The target was an ArsR family transcriptional regulator from Parvularculaceae.

Target sequence: MAPQTGRRREQMKKLDNANIKILSLMQENAAMTADEMAEEVGLSASAIQKRLRHLRADGVIERETAILSAEALGGVSLFLVNVQLVRTKHDTIGAFRALMKETDEVLQCFHITGAFDFCLLVAARDTHGYEHFSNRFFTEDNYVARFETSVVLKSVKYGFELPLEHLLSRR

Starting minibinder sequence: SDEFERRVEALAAEFESHLAAVPEGDEDKRQRVLAAYLFFVRQARRAASGGSDEQEDVIEEGRRFIRRIRRMLREN

Modelled complex:
């Protein structure tokens, strides 16, 4: 059983500068063609395609989706929610995480340190929609002891682009 | 009410079908399906004596869970 697992992990940990640049370009414009990336990276288009295939297969590129403008759509409000669970069993944390993973309104769910157990980003149509959501999901039946809500007044910066050259460059 | 109960039973059967379809040993997916299912059942129970708007909200929420679960199971 599986020297391949060790090899895959080693390959995923070791990104060369070309892959870092490819990933950076993908984060800026996923519609960029292999020919366009080839010019920026200094490789052939076929080499770019091969690298992208591997990055997808290795799970470095987890998925590819469109980012939508909540402002252009209208009727989307955001809420930051800190959640503290009842202080008991390990299955309480697991059960809450599992529910959050499947809940459409929960855009982000982070297990955090400090006074709260989770920090969530929740979307709702408005504050009434959020109250309806929170009254049903943040309850003792779902192991919630308390929660604190902050209404997002403005998304000053909203995105998840990783600054790969800064974070992954050699020191 | 009888119509609501029939719709709840249909969705419950879908949840159970997807739960059975989770690959053996994939505890993460199993927990996610089960958590959504248990939450749906609780909401349906509370809505049983509620108005039609509340009942429709529960049904639509259950359908959203099912769509998300189907997507999750297709990805593997």
């Amino acid at each position: 059983m599986a020297p391949q697992t060790g090899r895959r992990r080693e390959q995923m940990k070791k990104l060369d500068n070309a892959n870092i640049k490819i990933l950076s370009l993908m984060q800026e414009n996923a519609a960029m063609t292999a020919d366009e990336m080839a010019e920026e990276v200094g490789l052939s288009a076929s080499a770019i395609q091969k690298r992208l295939r591997h990055l997808r297969a290795d799970g470095v590129i987890e998925r590819e989706t469109a980012i939508l403008s909540a402002e252009a759509l209208g009727g989307v409000s955001l809420f930051l929610v800190n959640v503290q669970l009842v202080r008991t069993k390990h299955d309480t944390i697991g059960a809450f995480r599992a529910l959050m993973k499947e809940t459409d309104e929960v855009l982000q769910c982070f297990h955090i340190t400090g006074a709260f157990d989770f920090c969530l980003l929740v979307a709702a149509r408005d504050t009434h929609g959020y109250e309806h959501f929170s009254n049903r999901f943040f309850t003792e039946d779902n192991y919630v002891a308390r929660f604190e809500t902050s209404v997002v007044l403005k998304s000053v910066k909203y995105g998840f682009e990783l600054p790969l050259e800064h974070l992954l460059s050699r020191r | 009410s009888d119509e609501f109960e029939r719709r709840v039973e249909a969705l419950a059967a879908e949840f159970e079908s997807h739960l059975a379809a989770v690959p053996e040993g994939d505890e993460d997916k199993r927990q996610r399906v089960l958590a959504a299912y248990l939450f749906f059942v609780r909401q349906a129970r509370r809505a049983a004596s509620g108005g039609s708007d509340e009942q429709e909200d529960v049904i639509e929420e259950g359908r959203r869970f099912i769509r998300r679960i189907r997507r999750m199971l297709r990805e593997n």

All structures and changes in binding described here were computed, and none was measured.

## Mutant 1: E16Q, E24P, R68N and R70E

The binder with E16Q, E24P, R68N and R70E was predicted to bind more avidly than the starting design. Only position 68, on the binder's helix 3, made steady contact with the target. Arg68 had hydrogen-bonded to the backbone of target Lys101, rested against Glu102 and formed a salt bridge with Asp104. The shorter, neutral Asn68 instead hydrogen-bonded to Asp104 and the backbone of Glu102. An amide may suit this end of the target helix, although the gain could not be assigned to any single edit. All four were kept in what became the current lead.

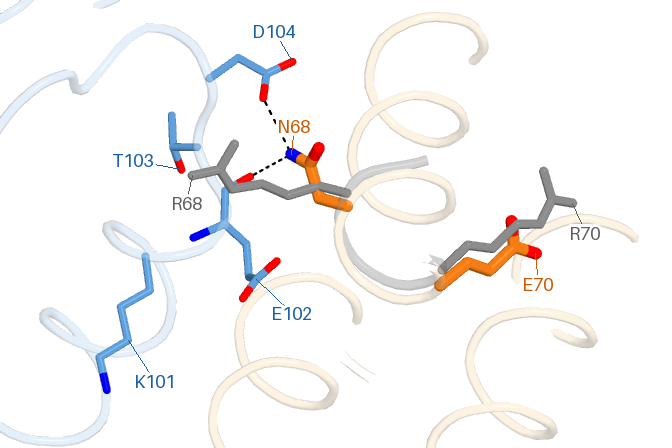
R68N and R70E are shown with target Lys101, Glu102, Thr103 and Asp104, with old side chains in gray, new ones in orange and target residues in blue. In every panel, a dashed line is a polar contact in that particular model; the description keeps to bonds found in a majority of the models.

## Mutant 2: Q31Y

The Q31Y mutant underperformed the current lead in predicted binding. Gln31, on helix 2, had only grazed target Asp91, Gly94 and Ala98, whereas Tyr31 hydrogen-bonded to Asp91. The new bond did not account for the decline, though a rigid ring may have been awkward to fit beside the target helix. Gln31 was retained.

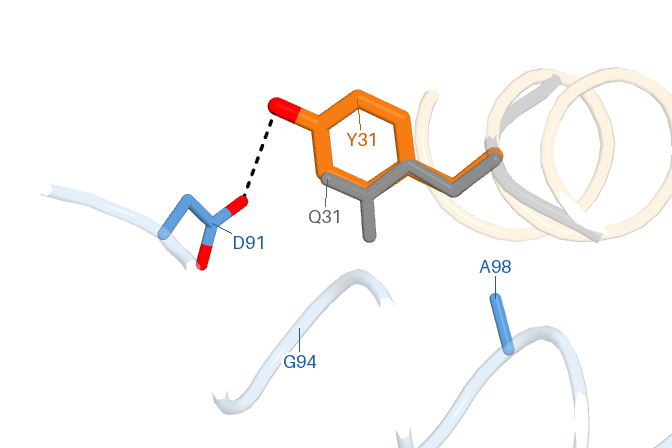
Q31Y is shown with target Asp91, Gly94 and Ala98.

## Mutant 3: A35R and R64Q

Judged against the current lead, the modelled hold of the mutant with A35R and R64Q was far looser. No reliable bound arrangement emerged. In the lead, Ala35 on helix 2 nestled against target Ala98 and Leu99, while Arg64 on helix 3 formed salt bridges with Asp104 and Glu105. Arginine may have crowded the small nonpolar site, and glutamine could not supply a charge to match the acidic loop. Either edit could have been responsible, and both were dropped.

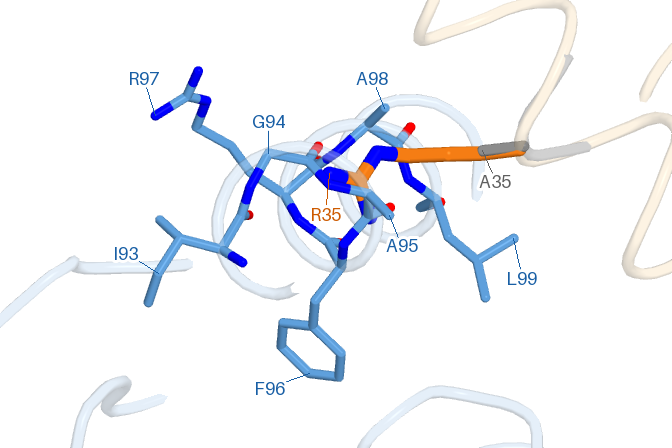
A35R, laid onto the earlier design's pose, is shown with target residues Ile93 through Leu99.

## Mutant 4: F39H

Introducing F39H left the predicted affinity about unchanged. Phe39, on helix 2, had lain against target Leu99, Arg136 and Phe137. His39 kept the contacts with Leu99 and Phe137 and hydrogen-bonded to Asn142. Meanwhile, binder Arg42 lost its hydrogen bond to Asn142, and binder Arg46 its salt bridge with Asp141. Histidine's flat ring apparently preserved enough packing, with polar gains and losses roughly cancelling. The lead kept Phe39.

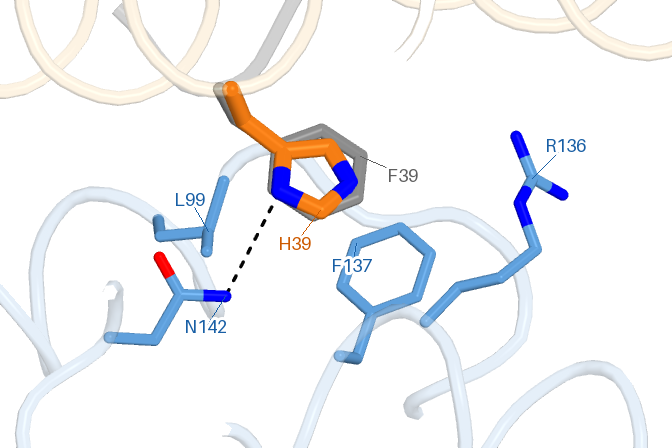
F39H is shown with target Leu99, Arg136, Phe137 and Asn142.

## Mutant 5: D28E

The binder with D28E was expected to bind about as avidly as the current lead. Both Asp28 and Glu28, on helix 2, formed a salt bridge with target Lys101. Lysine's flexible side chain could presumably meet a carboxylate at either length. The edit was not carried forward.

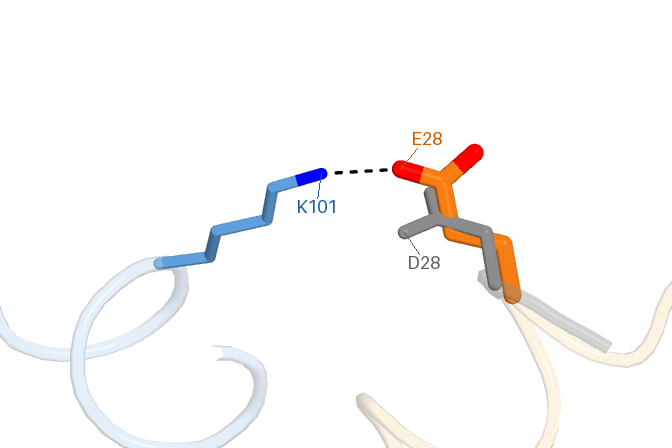
D28E is shown with target Lys101.

## Mutant 6: Q31I and E61W

The mutant carrying Q31I and E61W roughly matched the current lead in predicted binding. Ile31 settled against target Ala98, which glutamine had only brushed. On helix 3, Glu61 had formed a salt bridge with target Arg136 and touched Phe137, but lay near the like-charged Glu105. Trp61 hydrogen-bonded to Glu105 and lay against His132, Arg136 and Phe137.

Elsewhere, binder Glu54 took up a salt bridge with Arg136, binder Asp57 hydrogen-bonded to His132, and binder Arg42 lost its bond to Asn142. These exchanges may have balanced, with Arg136 still finding an acidic partner. Neither edit was kept.

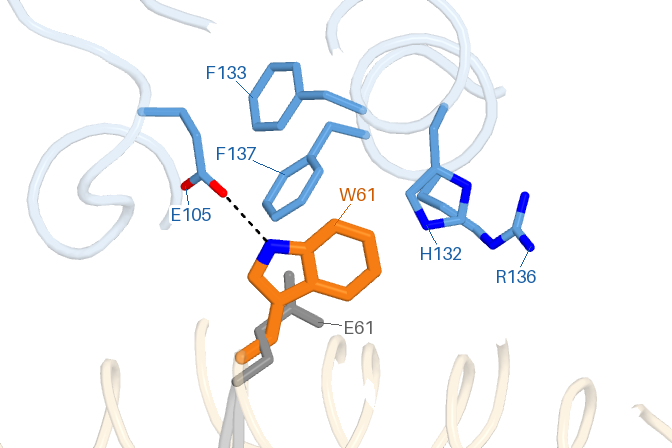
E61W is shown with target Glu105, His132, Phe133, Arg136 and Phe137.

## Mutant 7: R32S

Compared with the current lead, the R32S mutant had a looser predicted hold on the target. Arg32, on helix 2, had stretched across target Ala98, Lys101 and Glu102, forming a salt bridge with Glu102 despite the nearby positive charge of Lys101. Ser32 reached only Glu102, to which it hydrogen-bonded, and the salt bridge from binder Asp28 to Lys101 also disappeared. Arginine's length and charge probably both mattered, and Arg32 stayed.

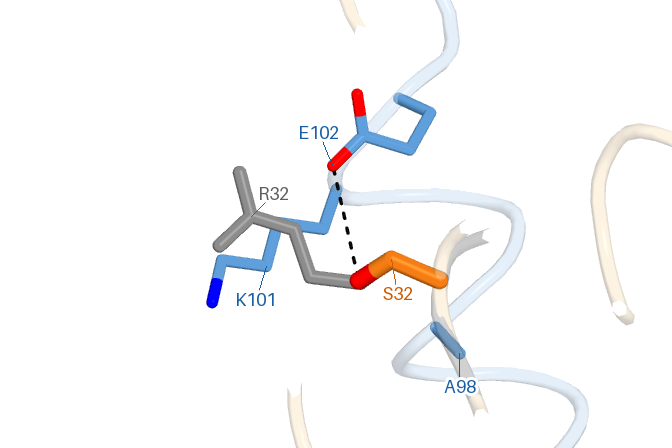
R32S is shown with target Ala98, Lys101 and Glu102.

## Mutant 8: F39K

Introducing F39K sharply lowered the predicted affinity. The mutant could not be placed on the target with confidence. Lysine removed the ring that had rested against target Leu99, Arg136 and Phe137, and would have brought a positive charge to a largely nonpolar patch beside an arginine. Since histidine had been tolerated, the site seemed to prefer a flat, uncharged ring. The edit was discarded.

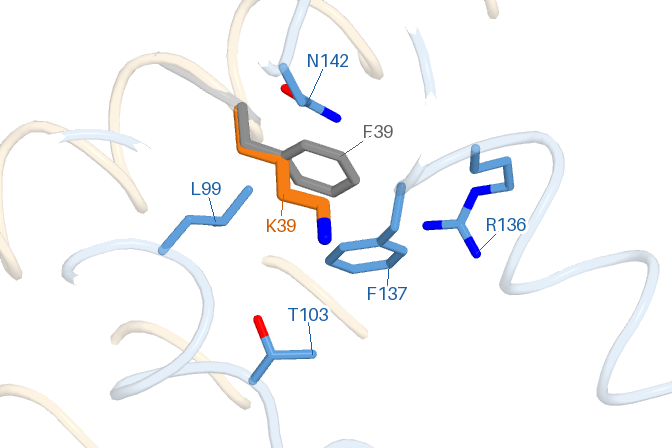
F39K, laid onto the earlier design's pose, is shown with target Leu99, Thr103, Arg136, Phe137 and Asn142.

## Mutant 9: Q31H

The binder with Q31H was predicted to bind less avidly than the current lead. His31 only skimmed target Asp91 and Ala98, much as glutamine had, so the contacts offered little explanation. Together with the tyrosine result, this suggested that aromatic rings fitted poorly here. Gln31 again remained.

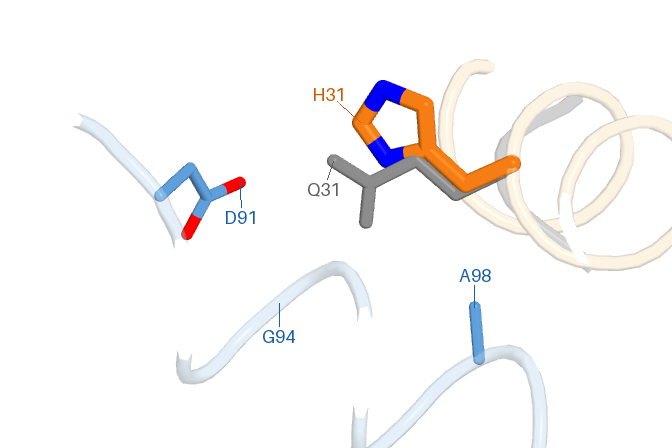
Q31H is shown with target Asp91, Gly94 and Ala98.

## Mutant 10: R32P and N68S

The mutant carrying R32P and N68S fell far short of the current lead in computed binding. No dependable complex was obtained. Proline removed the arginine that paired with target Glu102 and, lacking a backbone amide hydrogen, may have distorted helix 2. Serine may have been too short to reproduce the bonds from Asn68 to target Glu102 and Asp104. Their effects could not be separated, and neither edit was adopted.

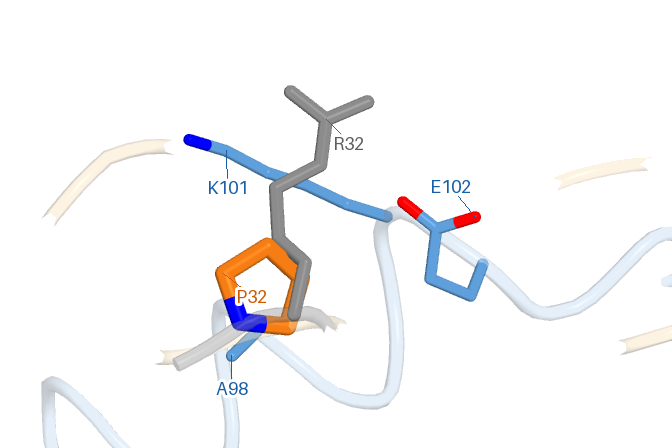
R32P, laid onto the earlier design's pose, is shown with target Ala98, Lys101 and Glu102.

## Mutant 11: R46K and D57E

Judged against the current lead, the mutant with R46K and D57E had a firmer modelled hold. On helix 2, the salt bridge from Arg46 to target Asp141 gave way to a glancing contact from Lys46. On helix 3, Asp57 had made no steady contact, but Glu57 leaned on target His132, hydrogen-bonded to it and formed a salt bridge with Arg136. Glutamate's extra methylene plausibly brought the charge within reach, although D57E was not tested alone. Both edits entered the lead.

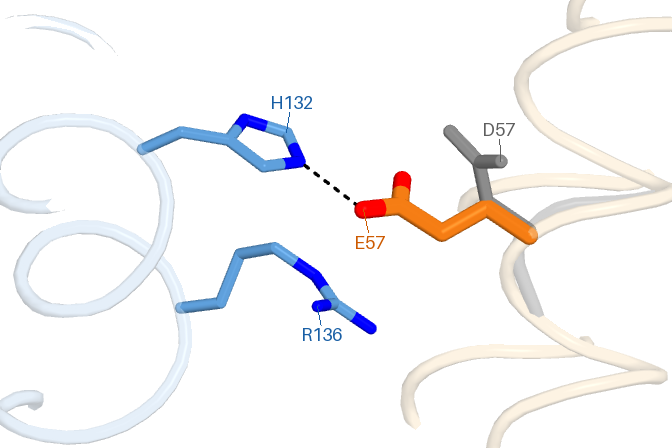
D57E is shown with target His132 and Arg136.

## Mutant 12: S52P and E75Q

Introducing S52P and E75Q raised the predicted affinity. Neither position 52, at the start of helix 3, nor position 75, in the binder's tail, touched the target steadily before or after. Binder Arg42 even lost a hydrogen bond to the backbone of target Asp141, so the contacts did not explain the gain. Proline is often well accommodated at the start of a helix and may have steadied the fold. Both edits were carried forward.

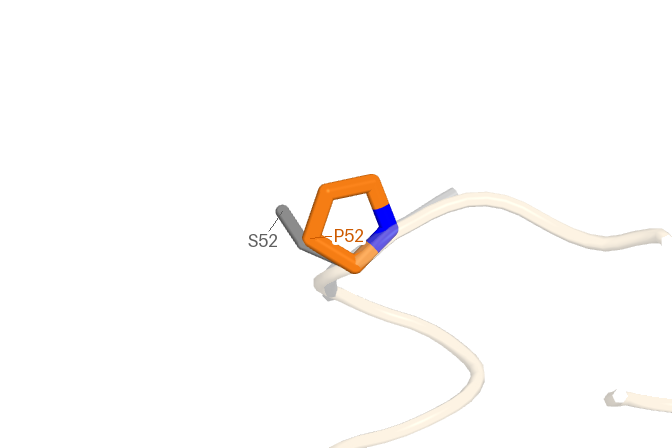
S52P is shown, with no target residue close enough to be drawn.

## Mutant 13: L38N

The binder with L38N was expected to bind more avidly than the current lead. Neither leucine nor asparagine at this helix 2 position made lasting contact with the target. The effect may have been indirect, through the neighboring binder Phe39, but the contacts left it unexplained. This mutant became the current lead.

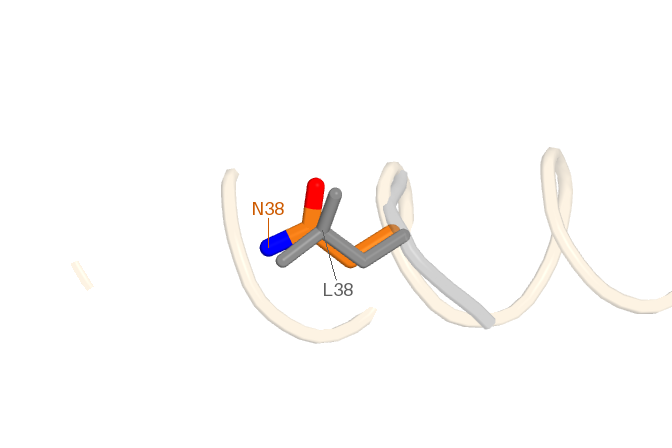
L38N is shown, with no target residue near enough to appear.

## Mutant 14: R32F and E57F

The mutant carrying R32F and E57F greatly underperformed the current lead in predicted binding. Phe32 still covered target Ala98, Lys101 and Glu102, and Phe57 still lay against His132 and Arg136. However, the salt bridges from these positions to Glu102 and Arg136 were gone, as was the hydrogen bond to His132. Binder Asp28 also lost its pairing with Lys101, and binder Phe39 its contact with Asn142. New packing by binder Gln31 and Gln43 did not compensate. Covering charged residues without pairing them was probably costly, and both edits were dropped.

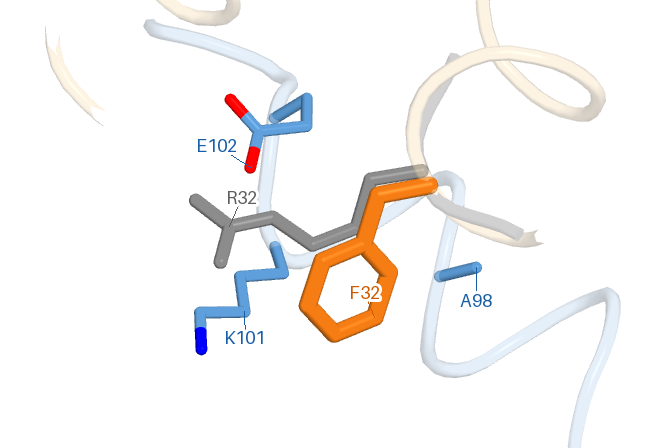
R32F is shown with target Ala98, Lys101 and Glu102.

## Mutant 15: R32D and A35R

Relative to the current lead, the predicted hold of the mutant with R32D and A35R was much looser. Asp32 formed a salt bridge with target Lys101, displacing that of binder Asp28, but put a negative charge beside Glu102. Arg35 lay against target Ala95, Ala98 and Leu99, none of which could neutralize it. Binder Lys46 lost a salt bridge with Asp141 that was present in the lead, and binder Glu61 moved near the like-charged Glu105. Mismatched charges were a likely cause, though neither edit was isolated. Both were discarded.

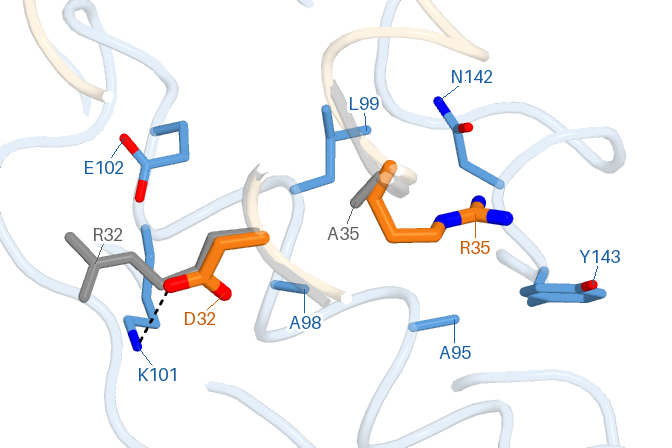
R32D and A35R are shown with target Ala95, Ala98, Leu99, Lys101, Glu102, Asn142 and Tyr143.

## Mutant 16: A12V, F39R, R42A and N68M

Introducing A12V, F39R, R42A and N68M greatly lowered the computed affinity. The bound position was too uncertain to assign contacts. Ala12, on helix 1, had made no steady contact with the target. F39R put a positive charge where lysine had been poorly tolerated, R42A removed a side chain that touched target Asp141 and hydrogen-bonded to Asn142, and N68M removed the amide that bonded to Glu102 and Asp104. Any of these could have contributed, and none of the edits was kept.

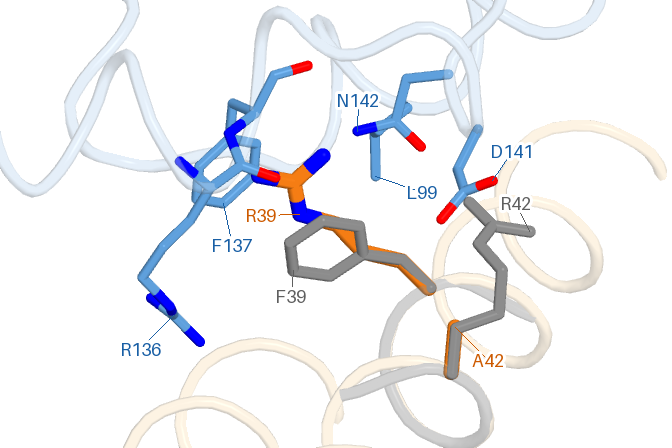
F39R and R42A, laid onto the earlier design's pose, are shown with target Leu99, Arg136, Phe137, Asp141 and Asn142.

## Mutant 17: N68D

The binder with N68D was predicted to bind far less avidly than the current lead. No convincing bound arrangement was found. Aspartate is nearly the same size as asparagine, but it cannot ordinarily donate hydrogen bonds from its side chain, as Asn68 presumably did to target Asp104 and the Glu102 backbone. It would also be repelled by these acidic residues. Asn68 was retained.

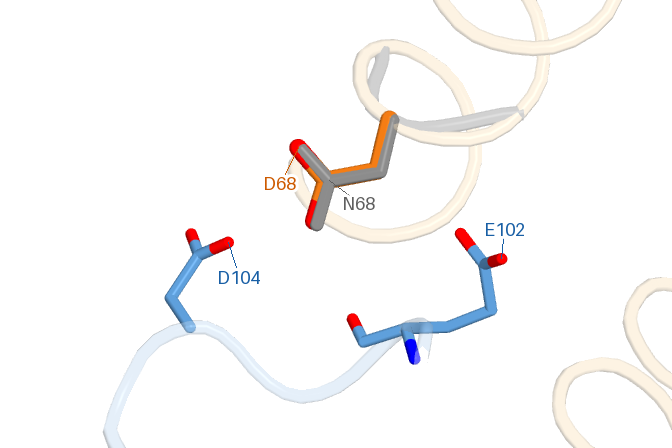
N68D, laid onto the earlier design's pose, is shown with target Glu102 and Asp104.

## The resulting design

The best design was mutant 13, which combined E16Q, E24P, L38N, R46K, S52P, D57E, R68N, R70E and E75Q. It was predicted to bind far better than the starting design, through a confidently modelled interface.

Final sequence: SDEFERRVEALAAEFQSHLAAVPPGDEDKRQRVLAAYNFFVRQARKAASGGPDEQEEVIEEGRRFIRNIERMLRQN

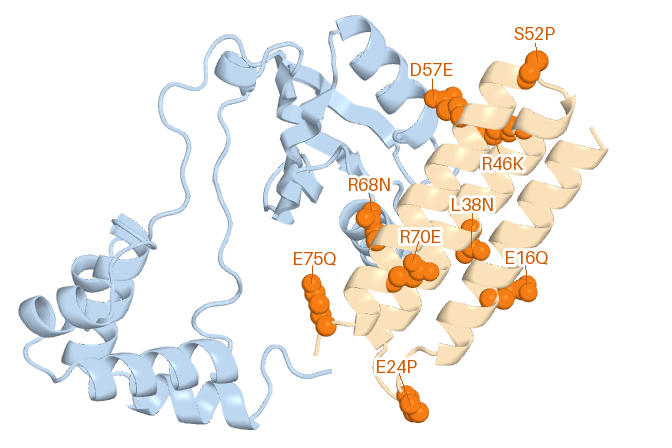
The whole final complex is shown with the target in pale blue, the binder in pale orange and the side chains that differ from the start as orange spheres.

The predictions favored a nonpolar center ringed by matched polar groups, all on binder helices 2 and 3. At the center, a small Ala35 fitted against target Ala98 and Leu99, while Phe39 and Phe65 covered Leu99 and Phe137. Histidine was tolerated at 39, and position 65 was never varied.

Around this center, the favored binder offered an acid at 28 for target Lys101, arginine at 32 for Glu102, and glutamates at 57 and 61 for Arg136, with Glu57 also reaching His132. Binder Arg64 and the hydrogen-bond donor Asn68 met the acidic stretch from Glu102 to Glu105. Binder Arg42, Gln43 and Lys46 engaged target Asn142, Arg136 and Asp141, respectively.

The predictions disfavored aromatic rings at binder position 31, loss of Arg32, a positive charge at 39 and a negative charge at 68. Arginine at 35 and phenylalanine at 57 also looked unfavorable, although both appeared only alongside other edits.